Antibody substitutions against a Chitinophagaceae DNA-binding protein

The target is a DNA-binding protein from Chitinophagaceae, or possibly one domain of it: MAEVLNSGQSRTAENGLSSVEEPLLSRQQMAAELNISLVTLTDWMKKGLPYLRMNGRVYFRRSEVIASMRHNVLK

The starting antibody Fv is the first incumbent, or best design so far: VH: QVQLQESGPGLVKPSETLSLTCAVSGYSSISGLYLGWIRQPPGKGLEWIGSIQSGVSTNYNPSLKSRVTISVDTSKNQFSLKLSSVTAADTAVYYCAGIGPFLNAFDNWGQGTLVTVSS VL: QSVLTQPPSVSAAPGQKVTISCSGSSSNIGSNDVSWYQQLPGTAPKLLIYDDSERESGIPDRFSGSKSGTSATLGITGLQTGDEADYYCGTQDDSNVWVFGGGTKLEIK

Co-folded model of the target and the binder:
């Protein structure tokens, strides 16, 4: 049984995000950081992985991706 | 299941304005989608005219910028092209195309519509 | 006068393989992902490859893409007569302008 690490474990993880411009990652960069294929990344996006769209390009904020994975948002 | 369909006059006189509309289906809303116009003169290659992402940006090919307006009507799930002061060089097949929400490439294209500029 | 340079044509026999090159610059192919499009005679372009090397859904694995520096390559193996088409590379440059290659006509003999 997986441990319930994503319930109640972090309350102040946002302090770095609110005070510093976080670099945006491309699809290729995000997949590399997660050690997954681009196909898997697309599947996760379809299941709710957070991303941004700017000028027709997909970008990610690392902190938002990690937060979504801890809260088991992916379906 | 996403579909794009161009409509508009197939014949335009020189110096007038070319006006086309693209109907987009398969999404509940086209707000935020990246939607573009690409043309192809007979026997020639593809030329990007411009794109719009409603609420975010509009970008135009620098060579056409002074004559192009692209707009979106999210209530009708449509976007449009106006190209002013046309000449014979603007005769082409005009495609509307879109980049889906997960990619960075034009994965959906309309069937294209020929617009002839002739006196 | 295409920003991206492709050979005007290539040809090969059924069952063989071809490569189609696409040459650009550091401000387009060199820093932005490349996509490839197939245009069958009388039809609209269709996406084959995106993210330099990823196949679109439904595209057989005989189609492949790669990028090195400021050049991209489309590879097609096991050529079939239905592959006879025009092929275009495309990318969005650093100024958010889409640019396409001039197209390559593939003839199957």

The target site includes helical residues R27, Q28, L38, V39, T42, M45 and K46, and a stretch of strands and loops from Y51 to Y59. Numbering is sequential along each chain. All structures and binding outcomes here come from computation, not measurement.

Trial 1. Heavy-chain P101 and F102 hydrogen-bond through their backbones to target Y51 and R27 respectively, and F102 rests against M45, K46 and Y51. What follows from P to E at position 101 and F to E at position 102?

Prediction: Computed affinity falls sharply, with no reliable pose. Losing both proline's rigidity and the aromatic packing may unseat the loop.

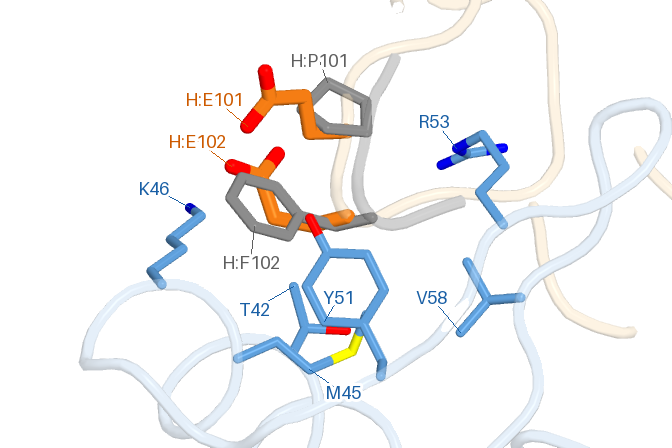
Heavy-chain E101 and E102 (orange, old side chains gray) with target M45, K46 and Y51 (blue). In every panel, a dashed line is a polar contact in that particular model; the discussion ignores those that don't recur across predictions.

Trial 2. The heavy-chain G100 backbone bonds to target R53, and light-chain D52 to Q28. What about G to L at position 100 with D to S at position 52?

Prediction: The variant is far inferior by the score, and its placement is uncertain. Leucine may crowd the loop, or serine may miss Q28.

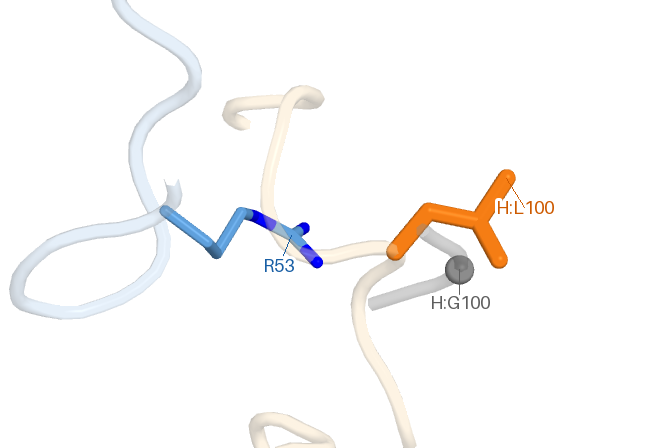
Heavy-chain L100, overlaid on the earlier pose, with target R53.

Trial 3. Heavy-chain I to V at position 99 joins light-chain D to T at position 51 and Q to R at position 92. I99 grazes target R53 and G56, D51 salt-bridges R27, and Q92 bonds to N55 and R57. What happens?

Prediction: The design is predicted to bind much worse and has no dependable pose. Removing an acid and adding a base plausibly suits these target arginines poorly.

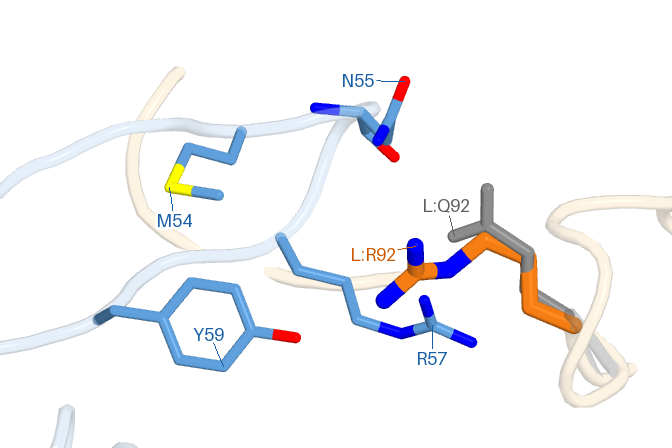
Light-chain R92, overlaid on the earlier pose, with target N55 and R57.

Trial 4. How does heavy-chain N to K at position 104 fare with light-chain D to H at position 33 and D to Y at position 51? N104 contacts target R57 and V58, D33 brushes Q28, and D51 pairs with R27.

Prediction: Modelled affinity falls steeply, leaving the contacts uncertain. The shift toward positive charge is again a possible cause.

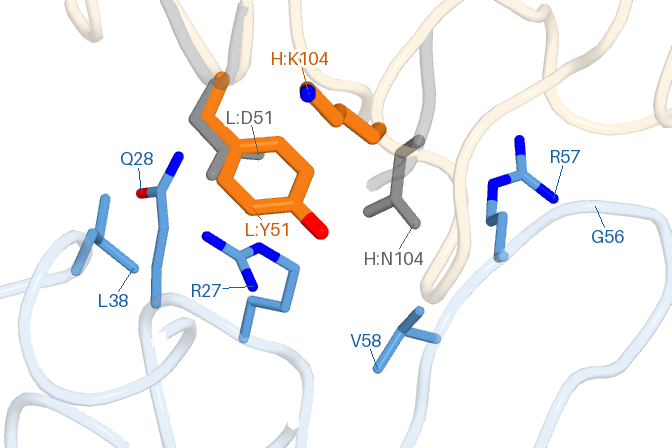
Light-chain Y51 and heavy-chain K104, overlaid on the earlier pose, with target R27 and R57.

Trial 5. Heavy-chain P101 bonds to target Y51, while N104 lies against R57. What comes of P to L at position 101 and N to R at position 104?

Prediction: By the score, this pair is far inferior, and no trustworthy pose emerges. A looser loop or repulsion between arginines could be responsible.

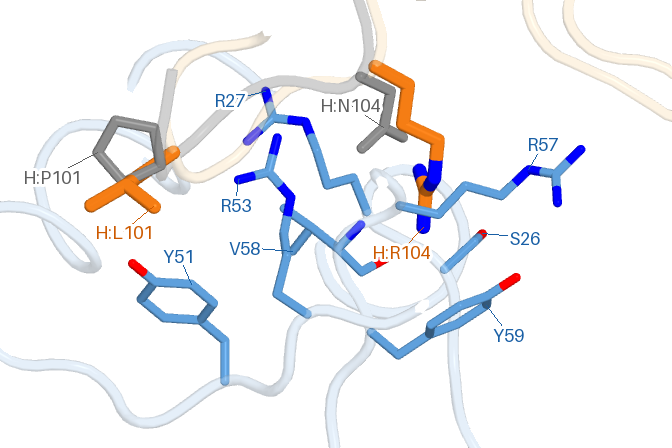
Heavy-chain L101 and R104, overlaid on the earlier pose, with target Y51 and R57.

Trial 6. The heavy chain takes Q to E at position 53, G to N at position 100 and N to T at position 104. Q53 bonds to the target backbone at N55 and G56, G100 to R53, and N104 to V58. What results?

Prediction: Expected affinity falls a long way. Without a credible pose, the loss cannot be traced to any one substitution.

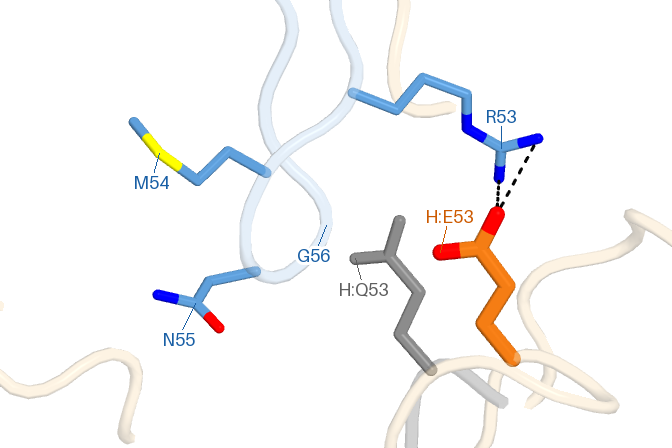
Heavy-chain E53 with target R53, N55 and G56.

Trial 7. The heavy-chain L103 backbone bonds to target R53, and light-chain D51 meets R27 and L38. What do L to K at position 103 and D to S at position 51 do?

Prediction: The variant is predicted to bind far worse and cannot be placed reliably. Serine cannot form a salt bridge, and lysine may repel nearby target arginines.

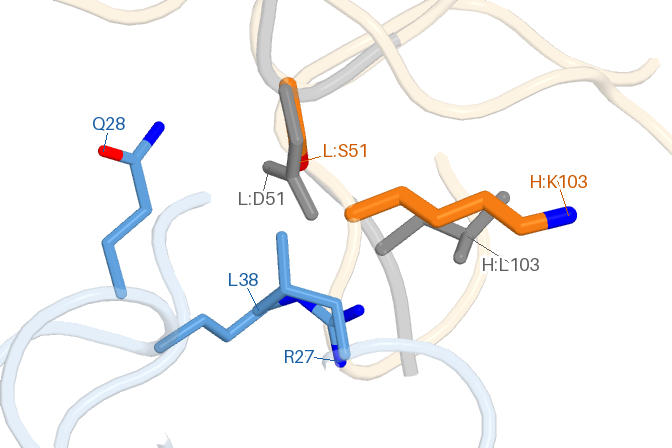
Light-chain S51 and heavy-chain K103, overlaid on the earlier pose, with target R27, Q28 and L38.

Trial 8. Heavy-chain N104 touches target R57 and bonds to the V58 backbone, while light-chain E54 leans on L38. What about N to D at position 104 and E to M at position 54?

Prediction: Computed affinity rises, and both substitutions enter the incumbent. M54 covers target L38 and V39, whereas D104 only skims R27, G56, R57 and V58. Methionine probably suits the hydrophobic patch, and aspartate may complement the arginines, but their effects are not separated.

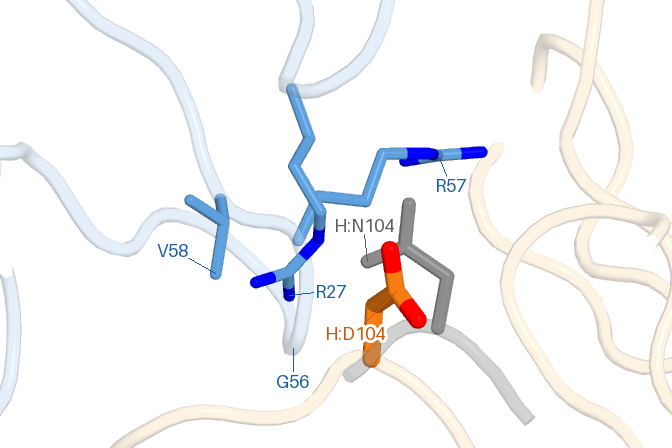
Heavy-chain D104 with target R27, R57 and V58.

Trial 9. Heavy-chain Q to E at position 53 accompanies light-chain Y to L at position 50 and N to Y at position 96. Q53 bonds to the target N55 backbone, framework residue Y50 grazes R27, and N96 touches N55 and bonds to R57. How does this compare?

Prediction: It is far superior by the score and becomes the incumbent. E53 keeps the N55 bond and adds a salt bridge to target R53, Y96 lies against N55 and R57, and L50 makes no lasting contact. Charge pairing and aromatic packing may both help. E53 also appears in trial 6, so its context evidently matters.

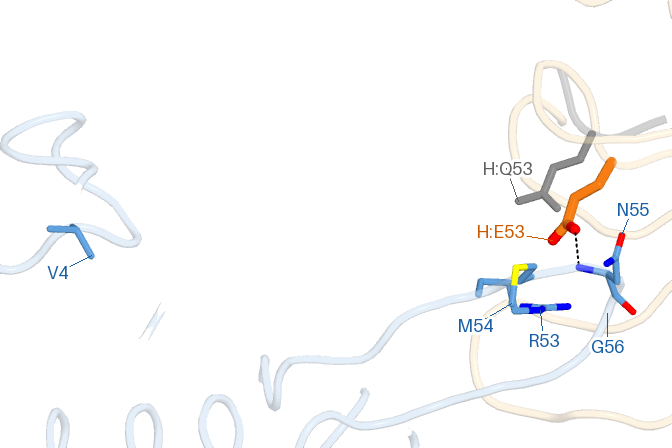
Heavy-chain E53 with target R53, M54 and N55.

Trial 10. What if the heavy chain takes I to T at position 99, P to L at position 101 and L to E at position 103? The I99 and P101 backbones bond to target R53, P101 also to Y51, and L103 sits loosely near R27, T42 and V58.

Prediction: Modelled affinity falls greatly. Yet T99 bonds to R53, L101 retains the backbone bonds, and E103 remains in light contact, so the contacts do not explain the loss.

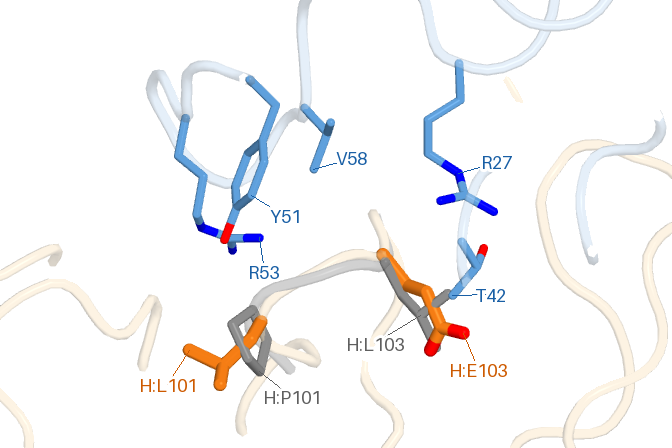
Heavy-chain E103 and L101 with target R27, Y51 and R53.

Trial 11. Heavy-chain D104 skims target R27 and R57, and light-chain Y96 rests on N55 and R57. What follows from D to P at position 104 and Y to R at position 96?

Prediction: This design is predicted to bind much worse. P104 presses against R27, while R96 keeps N55 but loses R57. Lost ring packing and a more positive charge are likely contributors.

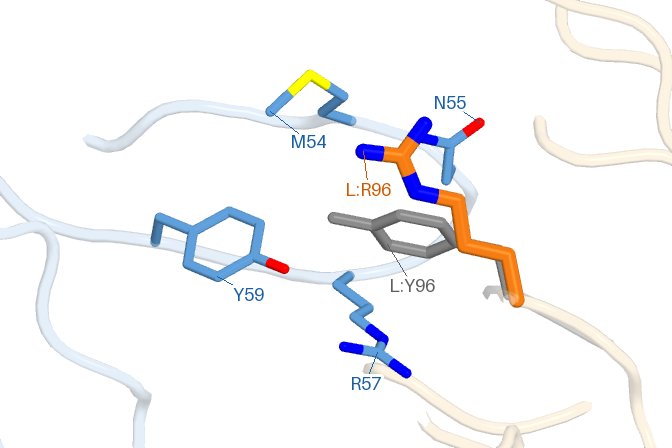
Light-chain R96 with target N55 and R57.

Trial 12. Heavy-chain I to T at position 99 joins light-chain M to V at position 54 and Y to L at position 96. I99 bonds to target R53, M54 covers L38 and V39, and Y96 meets N55 and R57. What happens?

Prediction: The result is far inferior by the score. T99 still bonds to R53, but V54 loses V39 and L96 loses R57, suggesting that these smaller side chains lack the necessary reach.

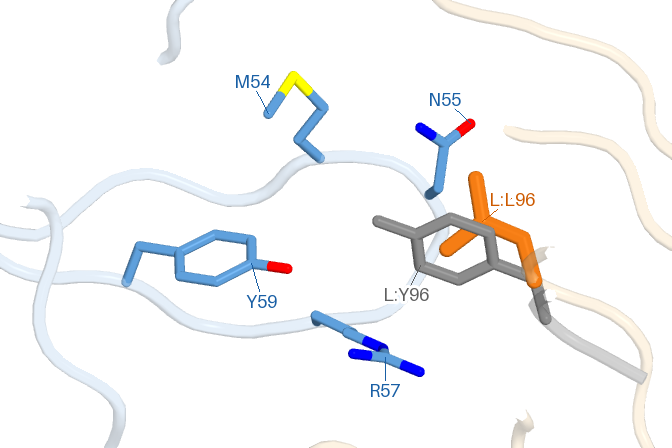
Light-chain L96 with target N55 and R57.

Trial 13. How do light-chain D to Y at position 51, Q to V at position 92 and D to Y at position 94 fare? D51 salt-bridges target R27, Q92 bonds to N55 and R57, and D94 brushes R57.

Prediction: Expected affinity falls sharply. Y51 hydrogen-bonds to R27 without charge pairing, V92 merely rests against R57, and Y94 finds no consistent partner. The weakened polar network probably matters.

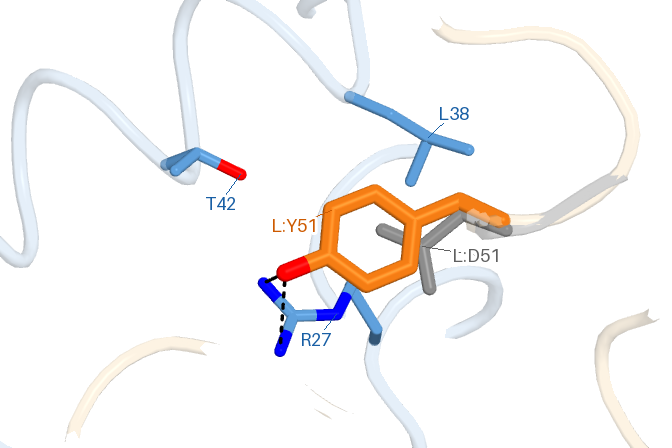
Light-chain Y51 with target R27 and L38, the old binder overlaid on the new pose.

Trial 14. Heavy-chain N to I at position 59 and L to S at position 103 accompany light-chain D to E at position 51. N59 grazes target N55, L103 lightly touches R53 and its surroundings, and D51 pairs with R27. What results?

Prediction: Computed affinity is about unchanged, so the incumbent stays. E51 preserves the salt bridge and bonds to target Q28, while I59 and S103 remain marginal. Either acid appears workable at light-chain position 51.

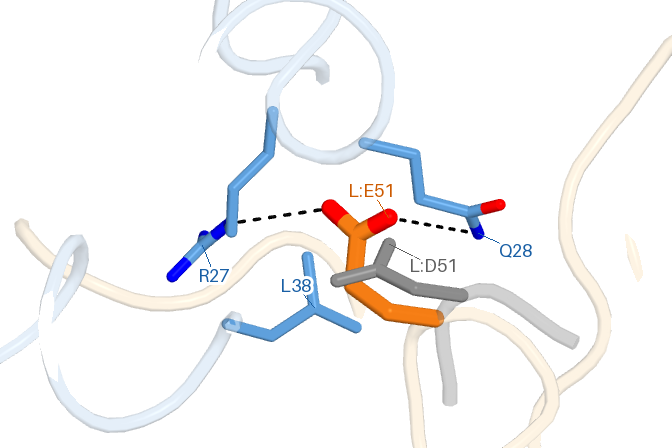
Light-chain E51 with target R27, Q28 and L38.

Trial 15. What about heavy-chain I to T at position 99 and P to G at position 101, with light-chain D to K at position 52? I99 bonds to target R53, P101 to Y51 and R53, and D52 to Q28.

Prediction: The variant is predicted to bind far worse. T99 only grazes R53, G101 loses Y51, and K52 has no stable contact. The salt bridge from light-chain D51 to target R27 also disappears. Loop flexibility and charge reversal may both disturb the interface.

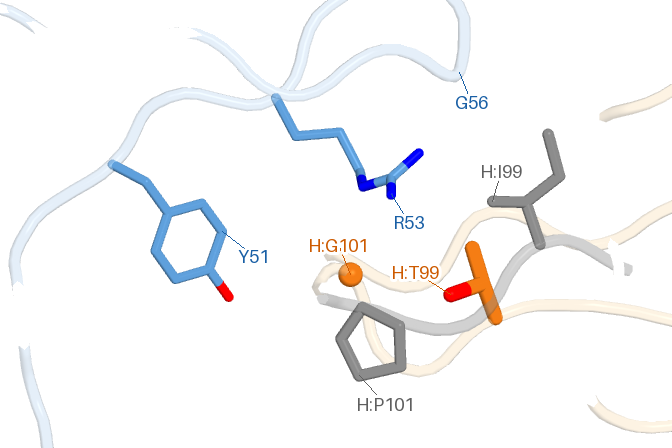
Heavy-chain G101 and T99 with target Y51, R53 and G56.

The best design comes from trial 9 and is predicted to bind far better than the start. It carries heavy-chain E53 and D104 with light-chain L50, M54 and Y96: VH: QVQLQESGPGLVKPSETLSLTCAVSGYSSISGLYLGWIRQPPGKGLEWIGSIESGVSTNYNPSLKSRVTISVDTSKNQFSLKLSSVTAADTAVYYCAGIGPFLDAFDNWGQGTLVTVSS VL: QSVLTQPPSVSAAPGQKVTISCSGSSSNIGSNDVSWYQQLPGTAPKLLILDDSMRESGIPDRFSGSKSGTSATLGITGLQTGDEADYYCGTQDDSYVWVFGGGTKLEIK

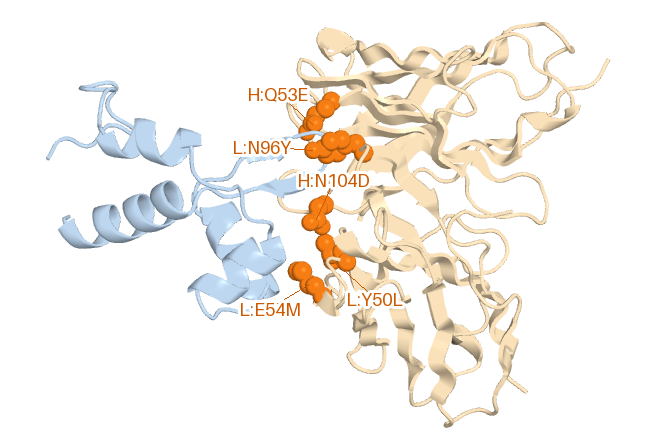
The final complex, target pale blue and binder pale orange, with substituted side chains as orange spheres.

The predictions favor acids near the target's arginines: light-chain D51 or E51 at R27, heavy-chain E53 at R53, and perhaps heavy-chain D104. On the light chain, they favor a long hydrophobic side chain at position 54 over target L38 and V39, an aromatic at 96 and hydrogen-bonding Q92 against N55 and R57, and D52 beside Q28. On the heavy chain, they favor retaining I99, G100, P101 and F102, which supply backbone bonds and a ring against target M45, K46 and Y51. They disfavor added positive charge, changes to that loop segment, and smaller side chains at light-chain positions 54 and 96. Because every trial combines substitutions, each single-position preference remains an inference.